Designing a minibinder for a mycobacterial LGFP repeat-containing protein

How does a small helical protein hold on to a surface rich in amides and charges, groups that water already serves well? That is the problem at this site on an LGFP repeat-containing protein from Mycobacterium, where a largely polar helix and a glycine-rich loop lie beside strands bearing a few aromatic side chains.

Target sequence: MTTSASAGSSATTSASAAAPSTQITGANGTAYTVQGPILDKYNSLDEKARKDLGAPTGNQQTNPDGGIYQQFDGGVIVYKTQAYVVWGKIRDKWNQLGGSQGKLGYPTSDEVDTPDGLKKSTFEHGTITWKPGDTEATATFS

Starting binder sequence: QNYDFEQYSAAFFYRFMEENGPFDGEEEAFEYFMEEVDEQGFSEKQRRTIEKNFETYYDIYLEYYQ

In silico complex, binder last:
């Protein structure tokens, strides 16, 4: 019996900490797992942002490119190299454009206020802005 | 609302239009796109979602992809 040990020289680095994980009950009473960088982002939100985001509506999902996301009552947390929140009218426009798999790609920032009173989120290949009061946001590709 | 499939199908449509368009109007684009959709093996529910959203995706294509 030959034992072909697949001792690829890089045994897993043992220094990695286990990803954090918890259960959060959704509005429907179902407990969902929130874990890893999505949980880190969730816990980093201030009280108002966490209240606005609300509870998960499903478990974490993984895109074909390895990016991950989790849907919440008030938005989505998306992670490729860092976790960001996408929500509101900007989320709606981004979703219509194909979301992370569309022309804009993954978010590269949380939503911020601009000096001229818009909301703005940045993405790999452009931006979406929204003027509060407008029915929809506007995408700009770059 | 099923954000996961809706954003996937939107991305799929825009890629299809980029690779195969332009077409002579919305009706022709729909016919060719649904032929491509029918080759993908989507569920009946997924196919209905695509049909329901097509006009919106086509209008966005004209606004943002032209």
């Amino acid at each position: 019996m030959t034992t072909s040990a697949s001792a690829g020289s890089s045994a897993t680095t043992s220094a990695s900490a286990a990803a954090p994980s918890t259960q959060i009950t959704g509005a429907n009473g179902t407990a969902y797992t929130v874990q890893g960088p999505i949980l880190d982002k969730y816990n980093s939100l201030d009280e108002k942002a966490r209240k606005d985001l609300g509870a998960p509506t499903g478990n974490q999902q993984t895109n074909p490119d390895g990016g991950i996301y989790q849907q919440f009552d008030g938005g989505v947390i998306v992670y490729k190299t860092q976790a960001y929140v996408v929500w509101g009218k900007i989320r709606d426009k981004w979703n219509q454009l194909g979301g992370s798999q569309g022309k804009l790609g993954y978010p590269t920032s949380d939503e911020v206020d601009t000096p001229d009173g818009l909301k703005k989120s940045t993405f790999e290949h452009g931006t979406i802005t929204w003027k509060p009061g407008d029915t929809e946001a506007t995408a700009t590709f770059s | 609302q099923n954000y996961d499939f809706e954003q996937y199908s939107a991305a799929f449509f825009y890629r299809f239009m980029e690779e195969n368009g332009p077409f002579d109007g919305e009706e022709e684009a729909f016919e060719y796109f649904m032929e491509e959709v029918d080759e993908q093996g989507f569920s009946e529910k997924q196919r209905r979602t695509i049909e329901k959203n097509f006009e919106t995706y086509y209008d966005i294509y004209l606004e943002y992809y032209q």

The 66-residue binder meets the site with its first and third helices. Every structure and effect on binding here is a computed prediction, presumably a fair guess, but not a measurement. Each variant is made from the template, the best design so far, and is compared with it.

Binder Asp4, in the first helix, hydrogen-bonds to target Tyr69 and Gln71 and rests against Tyr69. What does the substitution D4L do?

Result: Predicted binding is weaker, and the binder cannot be placed reliably. Leucine cannot form the side-chain hydrogen bonds of aspartate, and its shape may also suit this spot poorly.

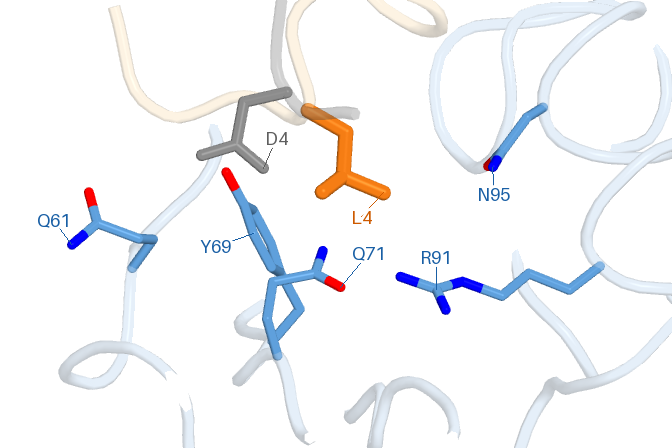
D4L, with the old side chain in gray, the new one in orange, and target residues including Tyr69 and Gln71 in blue. In every panel, a dashed line is a polar contact in that particular model; the discussion ignores those that don't recur across predictions.

In the third helix, binder Tyr65 lies against target Lys103. How does Y65D fare?

Result: The variant comes out behind in the prediction, with no dependable binding geometry. A carboxylate might seem a natural partner for lysine, but a broad ring against that residue is probably more useful.

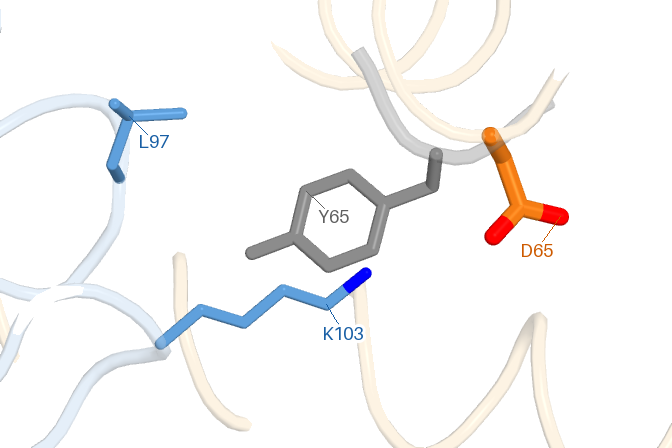
Y65D beside target Leu97 and Lys103.

Binder Tyr8 and Phe16 in the first helix and Gln46 in the third make no lasting contact with the target. What follows from combining Y8Q, F16Y and Q46E?

Result: The modelled interface improves, and all three substitutions enter the template. None of the new side chains steadily touches the target, although binder Glu6 gains a hydrogen bond to target Asn95. The effect may be indirect and cannot be assigned to any one substitution.

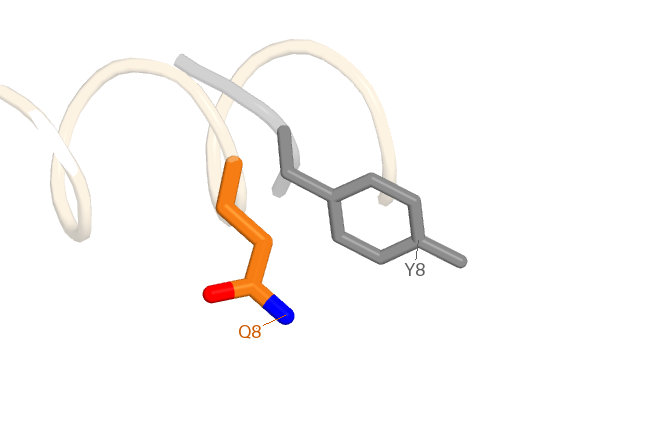
Y8Q, with no target residue near enough to draw.

Arg15, in the binder's first helix, also lacks a steady partner on the target. Does R15K matter?

Result: It is predicted to destabilize the complex. Lysine keeps the positive charge and likewise finds no partner, so the contacts do not explain the difference.

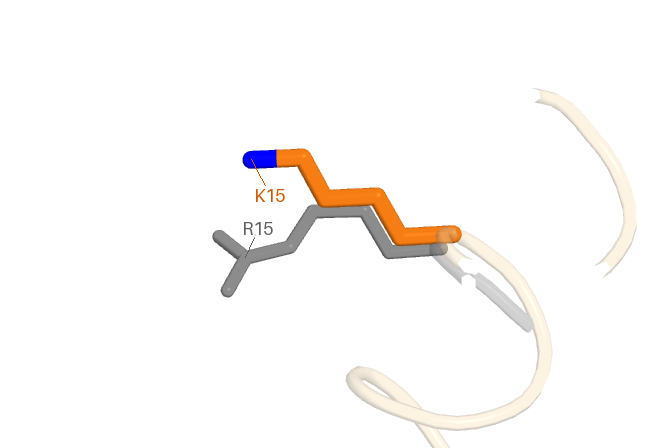
R15K, with no target residue within drawing range.

In the current template, binder Asp4 touches target Tyr69 and hydrogen-bonds to Gln71. What happens with D4V?

Result: Predicted binding is stronger, and Val4 is carried forward. It settles against target Gln61, while the bond from binder Glu6 to target Asn95 disappears. Since leucine fell behind, albeit in an earlier template, valine's compact, branched shape probably matters more than hydrophobicity alone.

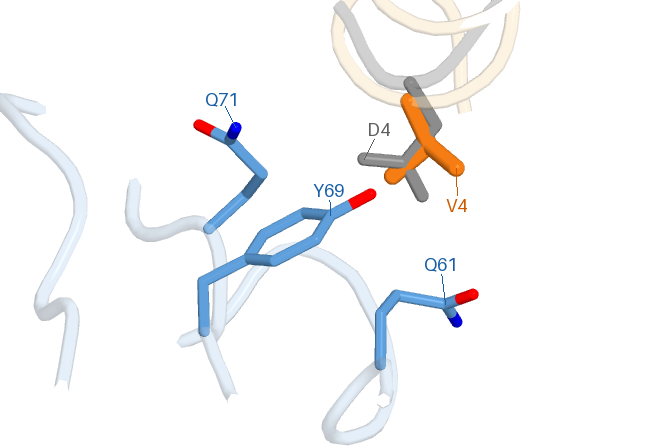
D4V among target Gln61, Tyr69 and Gln71.

Binder Tyr14, in the first helix, hydrogen-bonds to the backbone of target Gln96 and leans on Leu97. What is the effect of Y14I?

Result: The variant falls far behind in the prediction, and its placement becomes uncertain. Isoleucine has neither the reach nor the hydroxyl that this contact seems to need.

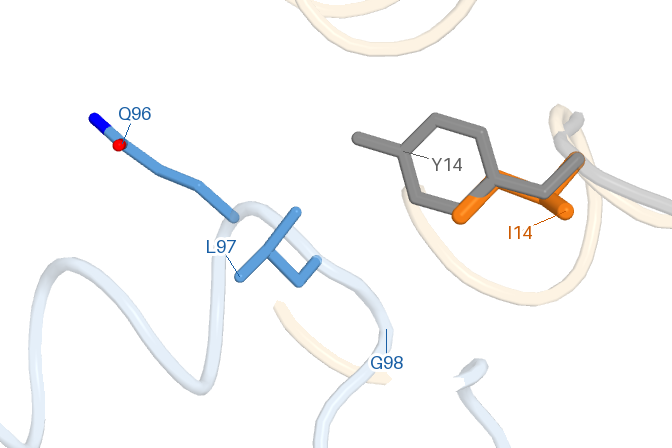
Y14I near target Gln96, Leu97 and Gly98.

Along the first helix, binder Tyr3 contacts target Gln71, Arg91 and Asn95 and hydrogen-bonds to Arg91, Asp92 and, through its backbone, Asn95. Binder Val4 touches target Gln61, and binder Ala11 grazes target Gly98 and Gln101. How do Y3F, V4D and A11S fare together?

Result: Predicted binding is much weaker, and no trustworthy arrangement emerges. Losing the Tyr3 hydroxyl is one plausible cause, but this variant cannot separate the three effects.

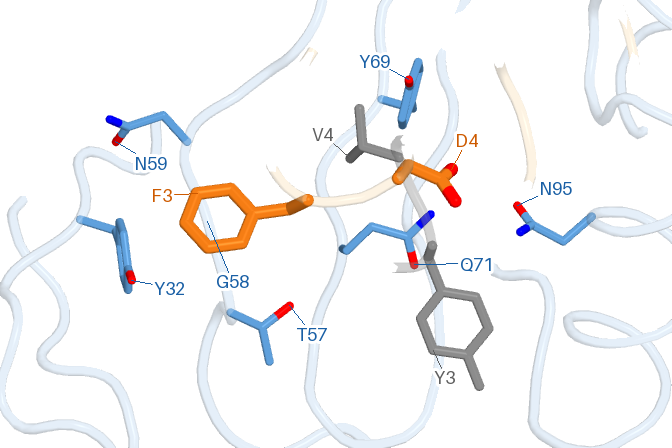
Y3F and V4D, with the variant laid onto the earlier design's pose, near target residues including Tyr69, Gln71 and Asn95.

Binder Tyr3 bonds to both the positive Arg91 and the negative Asp92 of the target. What does Y3D do?

Result: It is predicted to destabilize the complex greatly, leaving the binding mode unresolved. Aspartate is probably too short to replace the ring's contacts, and target Asp92 may repel it.

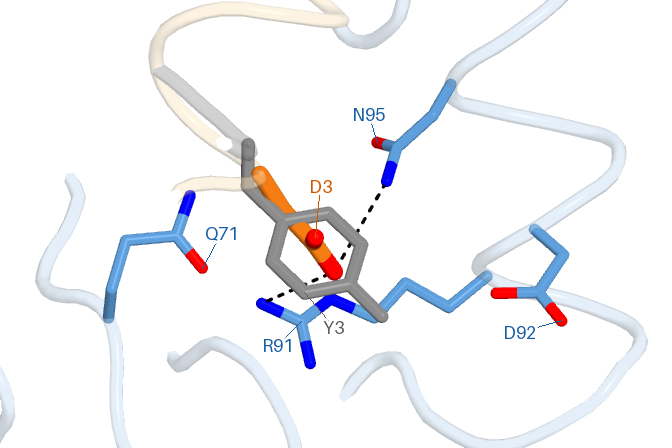
Y3D with target Gln71, Arg91, Asp92 and Asn95.

Binder Ala11 only brushes Gly98 and Gln101 in the target's loop. What comes of A11L?

Result: The modelled interface improves greatly, and Leu11 joins the template. Leucine nestles against both loop residues, and binder Thr56 gains contact with target Gln96. The larger side chain likely fills space that alanine leaves open, helped by glycine's lack of a side chain.

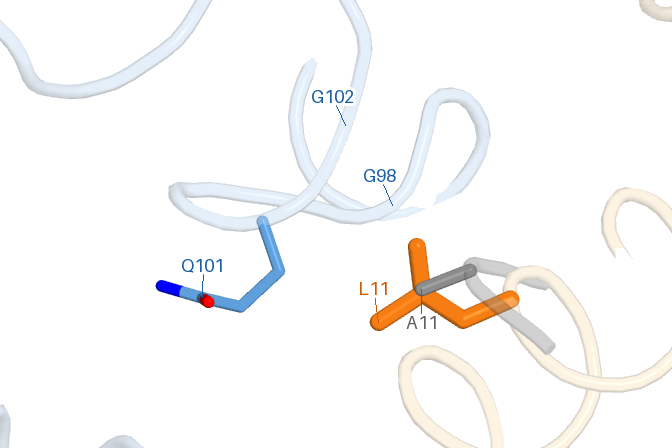
A11L beside target Gly98, Gln101 and Gly102.

Binder Tyr64, in the third helix, covers target Leu97, Ala139 and Phe141, and its backbone hydrogen-bonds to Lys103. How does Y64W compare?

Result: Predicted binding is about the same, so the template keeps Tyr64. Tryptophan additionally presses on target Lys103, Leu104 and Thr140 but lacks the backbone hydrogen bond. The gains and the loss may cancel.

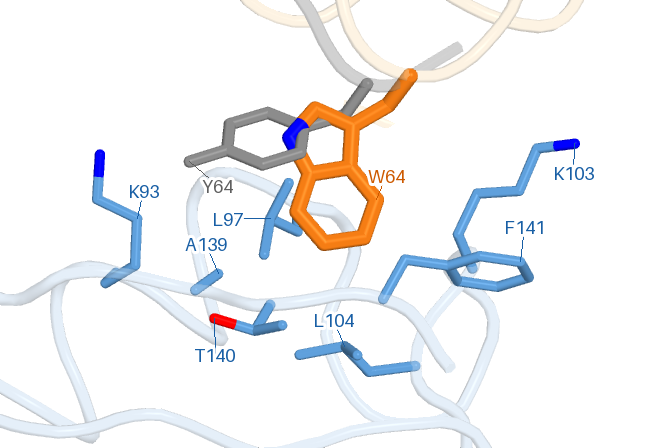
Y64W amid target residues including Leu97, Ala139 and Phe141.

Binder Tyr3 now lies against target Gln71, Arg91, Asp92 and Asn95, with its hydrogen bonds intact. What does Y3F do alone?

Result: The modelled interface deteriorates sharply. Phenylalanine keeps contact with target Arg91 and Asn95, including the backbone bond, but the hydrogen bonds to Arg91 and Asp92 vanish, and binder Val4 leaves target Gln61. Only the hydroxyl is removed, which suggests that it anchors this end of the helix.

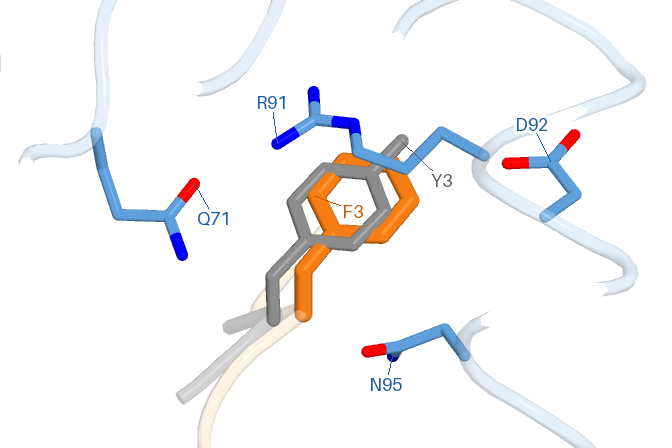
Y3F facing target Gln71, Arg91, Asp92 and Asn95.

Binder Ala10, in the first helix, lightly touches target Asn95 and Gln96. What happens with A10L?

Result: Predicted binding is far weaker, and the binder has no well-defined position. Ala10 faces the target's helix, where there is probably no room for leucine, so a light contact need not mean an empty pocket.

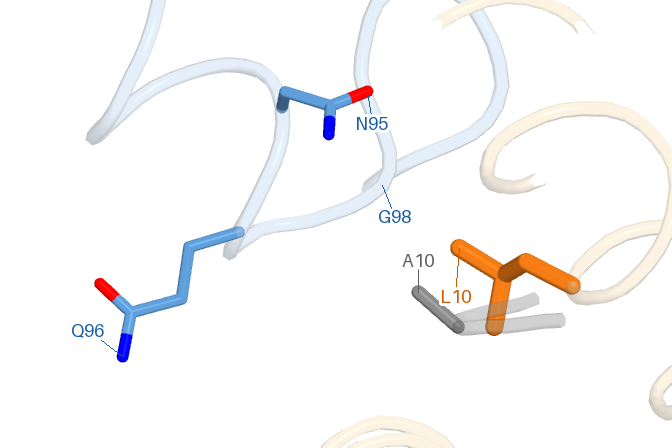
A10L next to target Asn95, Gln96 and Gly98.

Binder Tyr3 bonds to target Arg91 and Asp92, while binder Val4 meets target Gln61 and binder Leu11 covers target Gly98 and Gln101. What do Y3E, V4I and L11R do together?

Result: The variant comes out behind in the prediction. Glu3 forms a salt bridge with target Arg91, Ile4 touches target Tyr69, and Arg11 hydrogen-bonds to the backbone of target Gly98. Binder Tyr65, however, loses hydrogen bonds to the backbone of target Leu97 and Lys103. The new polar contacts apparently do not repay what is lost, though no single substitution can be blamed.

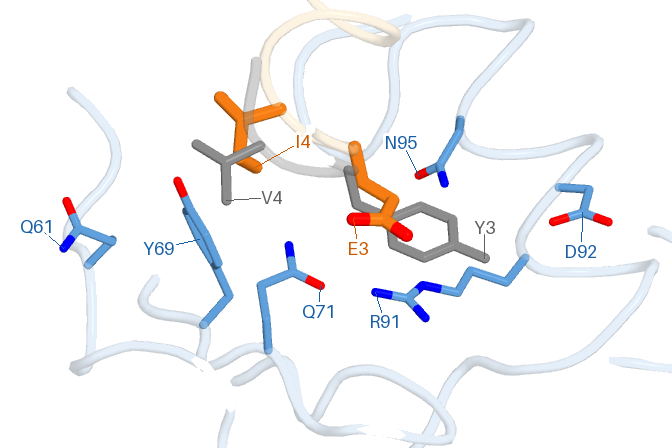
Y3E and V4I with target residues including Gln61, Tyr69 and Arg91.

Binder Tyr64 sits on the nonpolar patch of target Leu97, Ala139 and Phe141. What is the effect of Y64L?

Result: The prediction is essentially unchanged, and Tyr64 stays. Leucine retains contact with target Phe141 and the backbone bond to Lys103, while binder Tyr65 loses its own bond to Lys103. Taken with Y64W, this suggests that the position accepts hydrophobic side chains of different sizes.

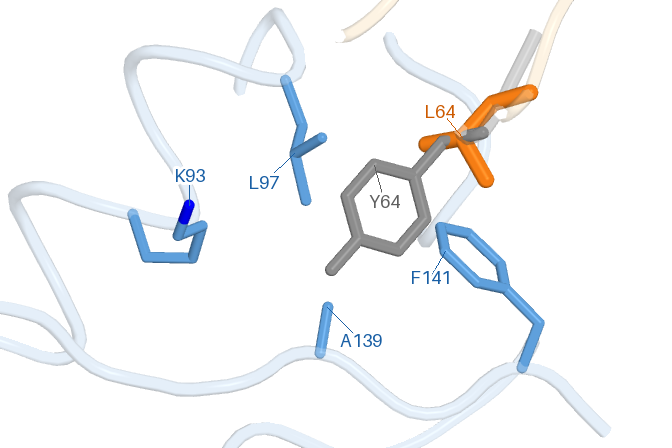
Y64L near target Lys93, Leu97, Ala139 and Phe141.

Binder Tyr3 supplies both ring contacts and hydrogen bonds around target Arg91 and Asp92. How does Y3Q fare?

Result: Predicted binding is much weaker. Glutamine touches target Gln71 and hydrogen-bonds to Arg91 and Asn95 but misses Asp92, and binder Val4 moves from target Gln61 to Tyr69. Polarity alone seems insufficient without a ring holding a hydroxyl in place.

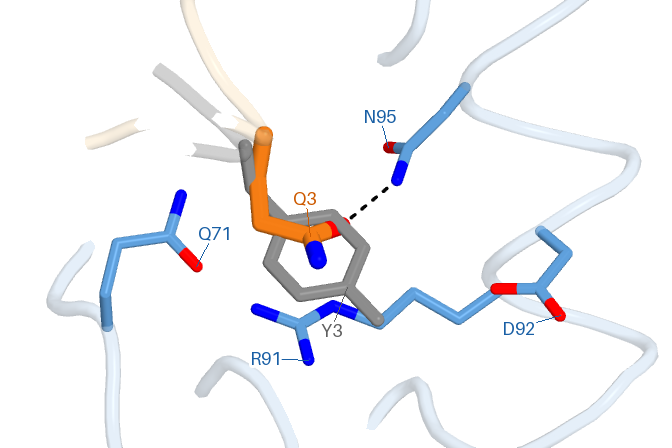
Y3Q among target Gln71, Arg91, Asp92 and Asn95.

Binder Gln7, in the first helix, hydrogen-bonds to target Asn95 and lies along Gly98 and Gly99. What follows from Q7T?

Result: The substitution is predicted to destabilize the complex severely, and no reliable docking is found. The short, branched threonine probably cannot reach Asn95 while also covering the glycines.

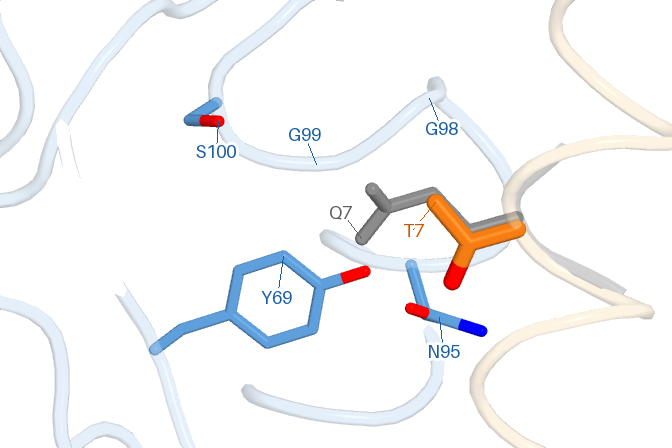
Q7T, with the variant laid onto the earlier design's pose, near target residues including Asn95, Gly98 and Gly99.

Binder Tyr3, Gln7 and Tyr64 respectively engage the target's Arg91 and Asp92, its Asn95 and loop glycines, and its nonpolar patch. What comes of combining Y3W, Q7N and Y64W?

Result: The modelled interface deteriorates greatly. Trp3 touches target Arg91 without tyrosine's side-chain hydrogen bonds, Asn7 bonds to the backbone of target Gly98 instead of Asn95, and Trp64 rests on target Leu97 and Phe141. Because Y64W alone is neutral, the cause likely lies at position 3, position 7 or both.

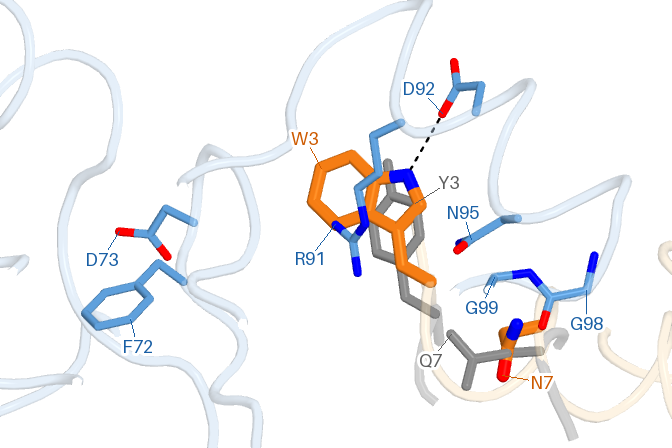
Y3W and Q7N with target residues including Arg91, Asn95 and Gly98.

Binder Gln1, at the chain's start, has no steady target contact. Binder Tyr3 bonds to target Arg91 and Asp92, and binder Tyr65 to the backbone of target Leu97 and Lys103. What do Q1K, Y3W and Y65D do together?

Result: The variant lands far behind in the prediction, and the binder shifts. Lys1 forms a salt bridge with target Asp92, but Trp3 lacks the hydroxyl's bonds, Asp65 disengages, and binder Tyr14 leaves target Gln96 and Leu97. Replacing both tyrosines probably outweighs the new charge pair.

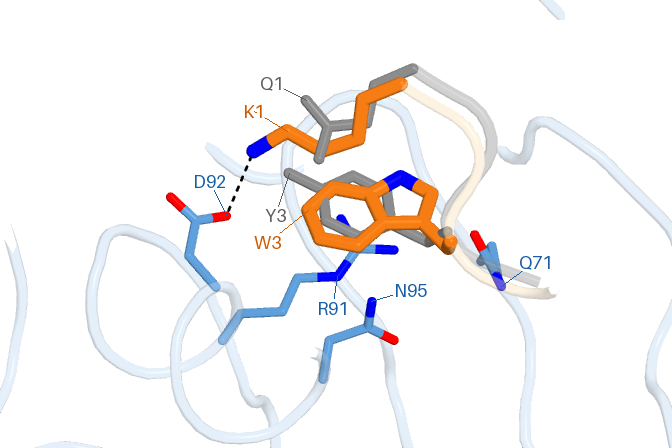
Y3W and Q1K near target Gln71, Arg91, Asp92 and Asn95.

Binder Ile60, in the third helix, rests on target Gln96 and Leu97. What happens with I60R?

Result: Predicted binding is far weaker. Arginine gains a salt bridge with target Glu136 and a hydrogen bond to Gln96, but sits close to the positive Lys93. Repulsion may contribute, along with disturbed contacts at binder Tyr3, Val4 and Gln7.

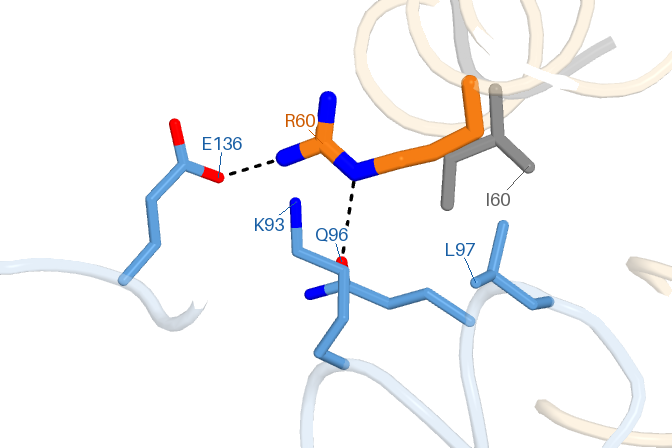
I60R among target Lys93, Gln96, Leu97 and Glu136.

The best design overall carries D4V, Y8Q, A11L, F16Y and Q46E. Its predicted binding is far stronger than that of the starting design, and its interface is modelled with confidence.

Final binder sequence: QNYVFEQQSALFFYRYMEENGPFDGEEEAFEYFMEEVDEQGFSEKERRTIEKNFETYYDIYLEYYQ

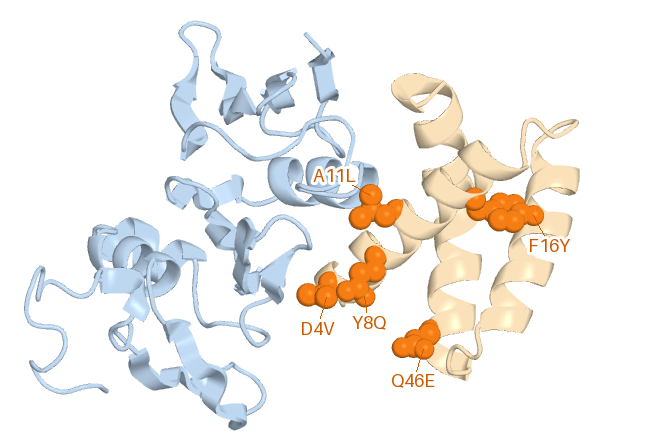
The final complex, with the target in pale blue, the binder in pale orange, and side chains that differ from the start as orange spheres.

On the binder's first helix, the predictions favor tyrosine at position 3, with its hydroxyl meeting target Arg91 and Asp92, and a compact valine at 4 against target Gln61. They favor glutamine at 7 to reach target Asn95, a small residue at 10, leucine at 11 against target Gly98 and Gln101, and tyrosine at 14 to reach the backbone of target Gln96.

On the third helix, they favor a nonpolar isoleucine at 60 over target Gln96 and Leu97, and tyrosine at 65 to bond with the target's backbone. Position 64 is more permissive, with tyrosine, tryptophan and leucine faring alike beside target Phe141. The predictions argue against replacing the tyrosines at 3, 14 and 65, shortening Gln7, placing leucine at 4 or 10, and trading a well-fitted side chain for a charged one merely because an opposite charge lies nearby.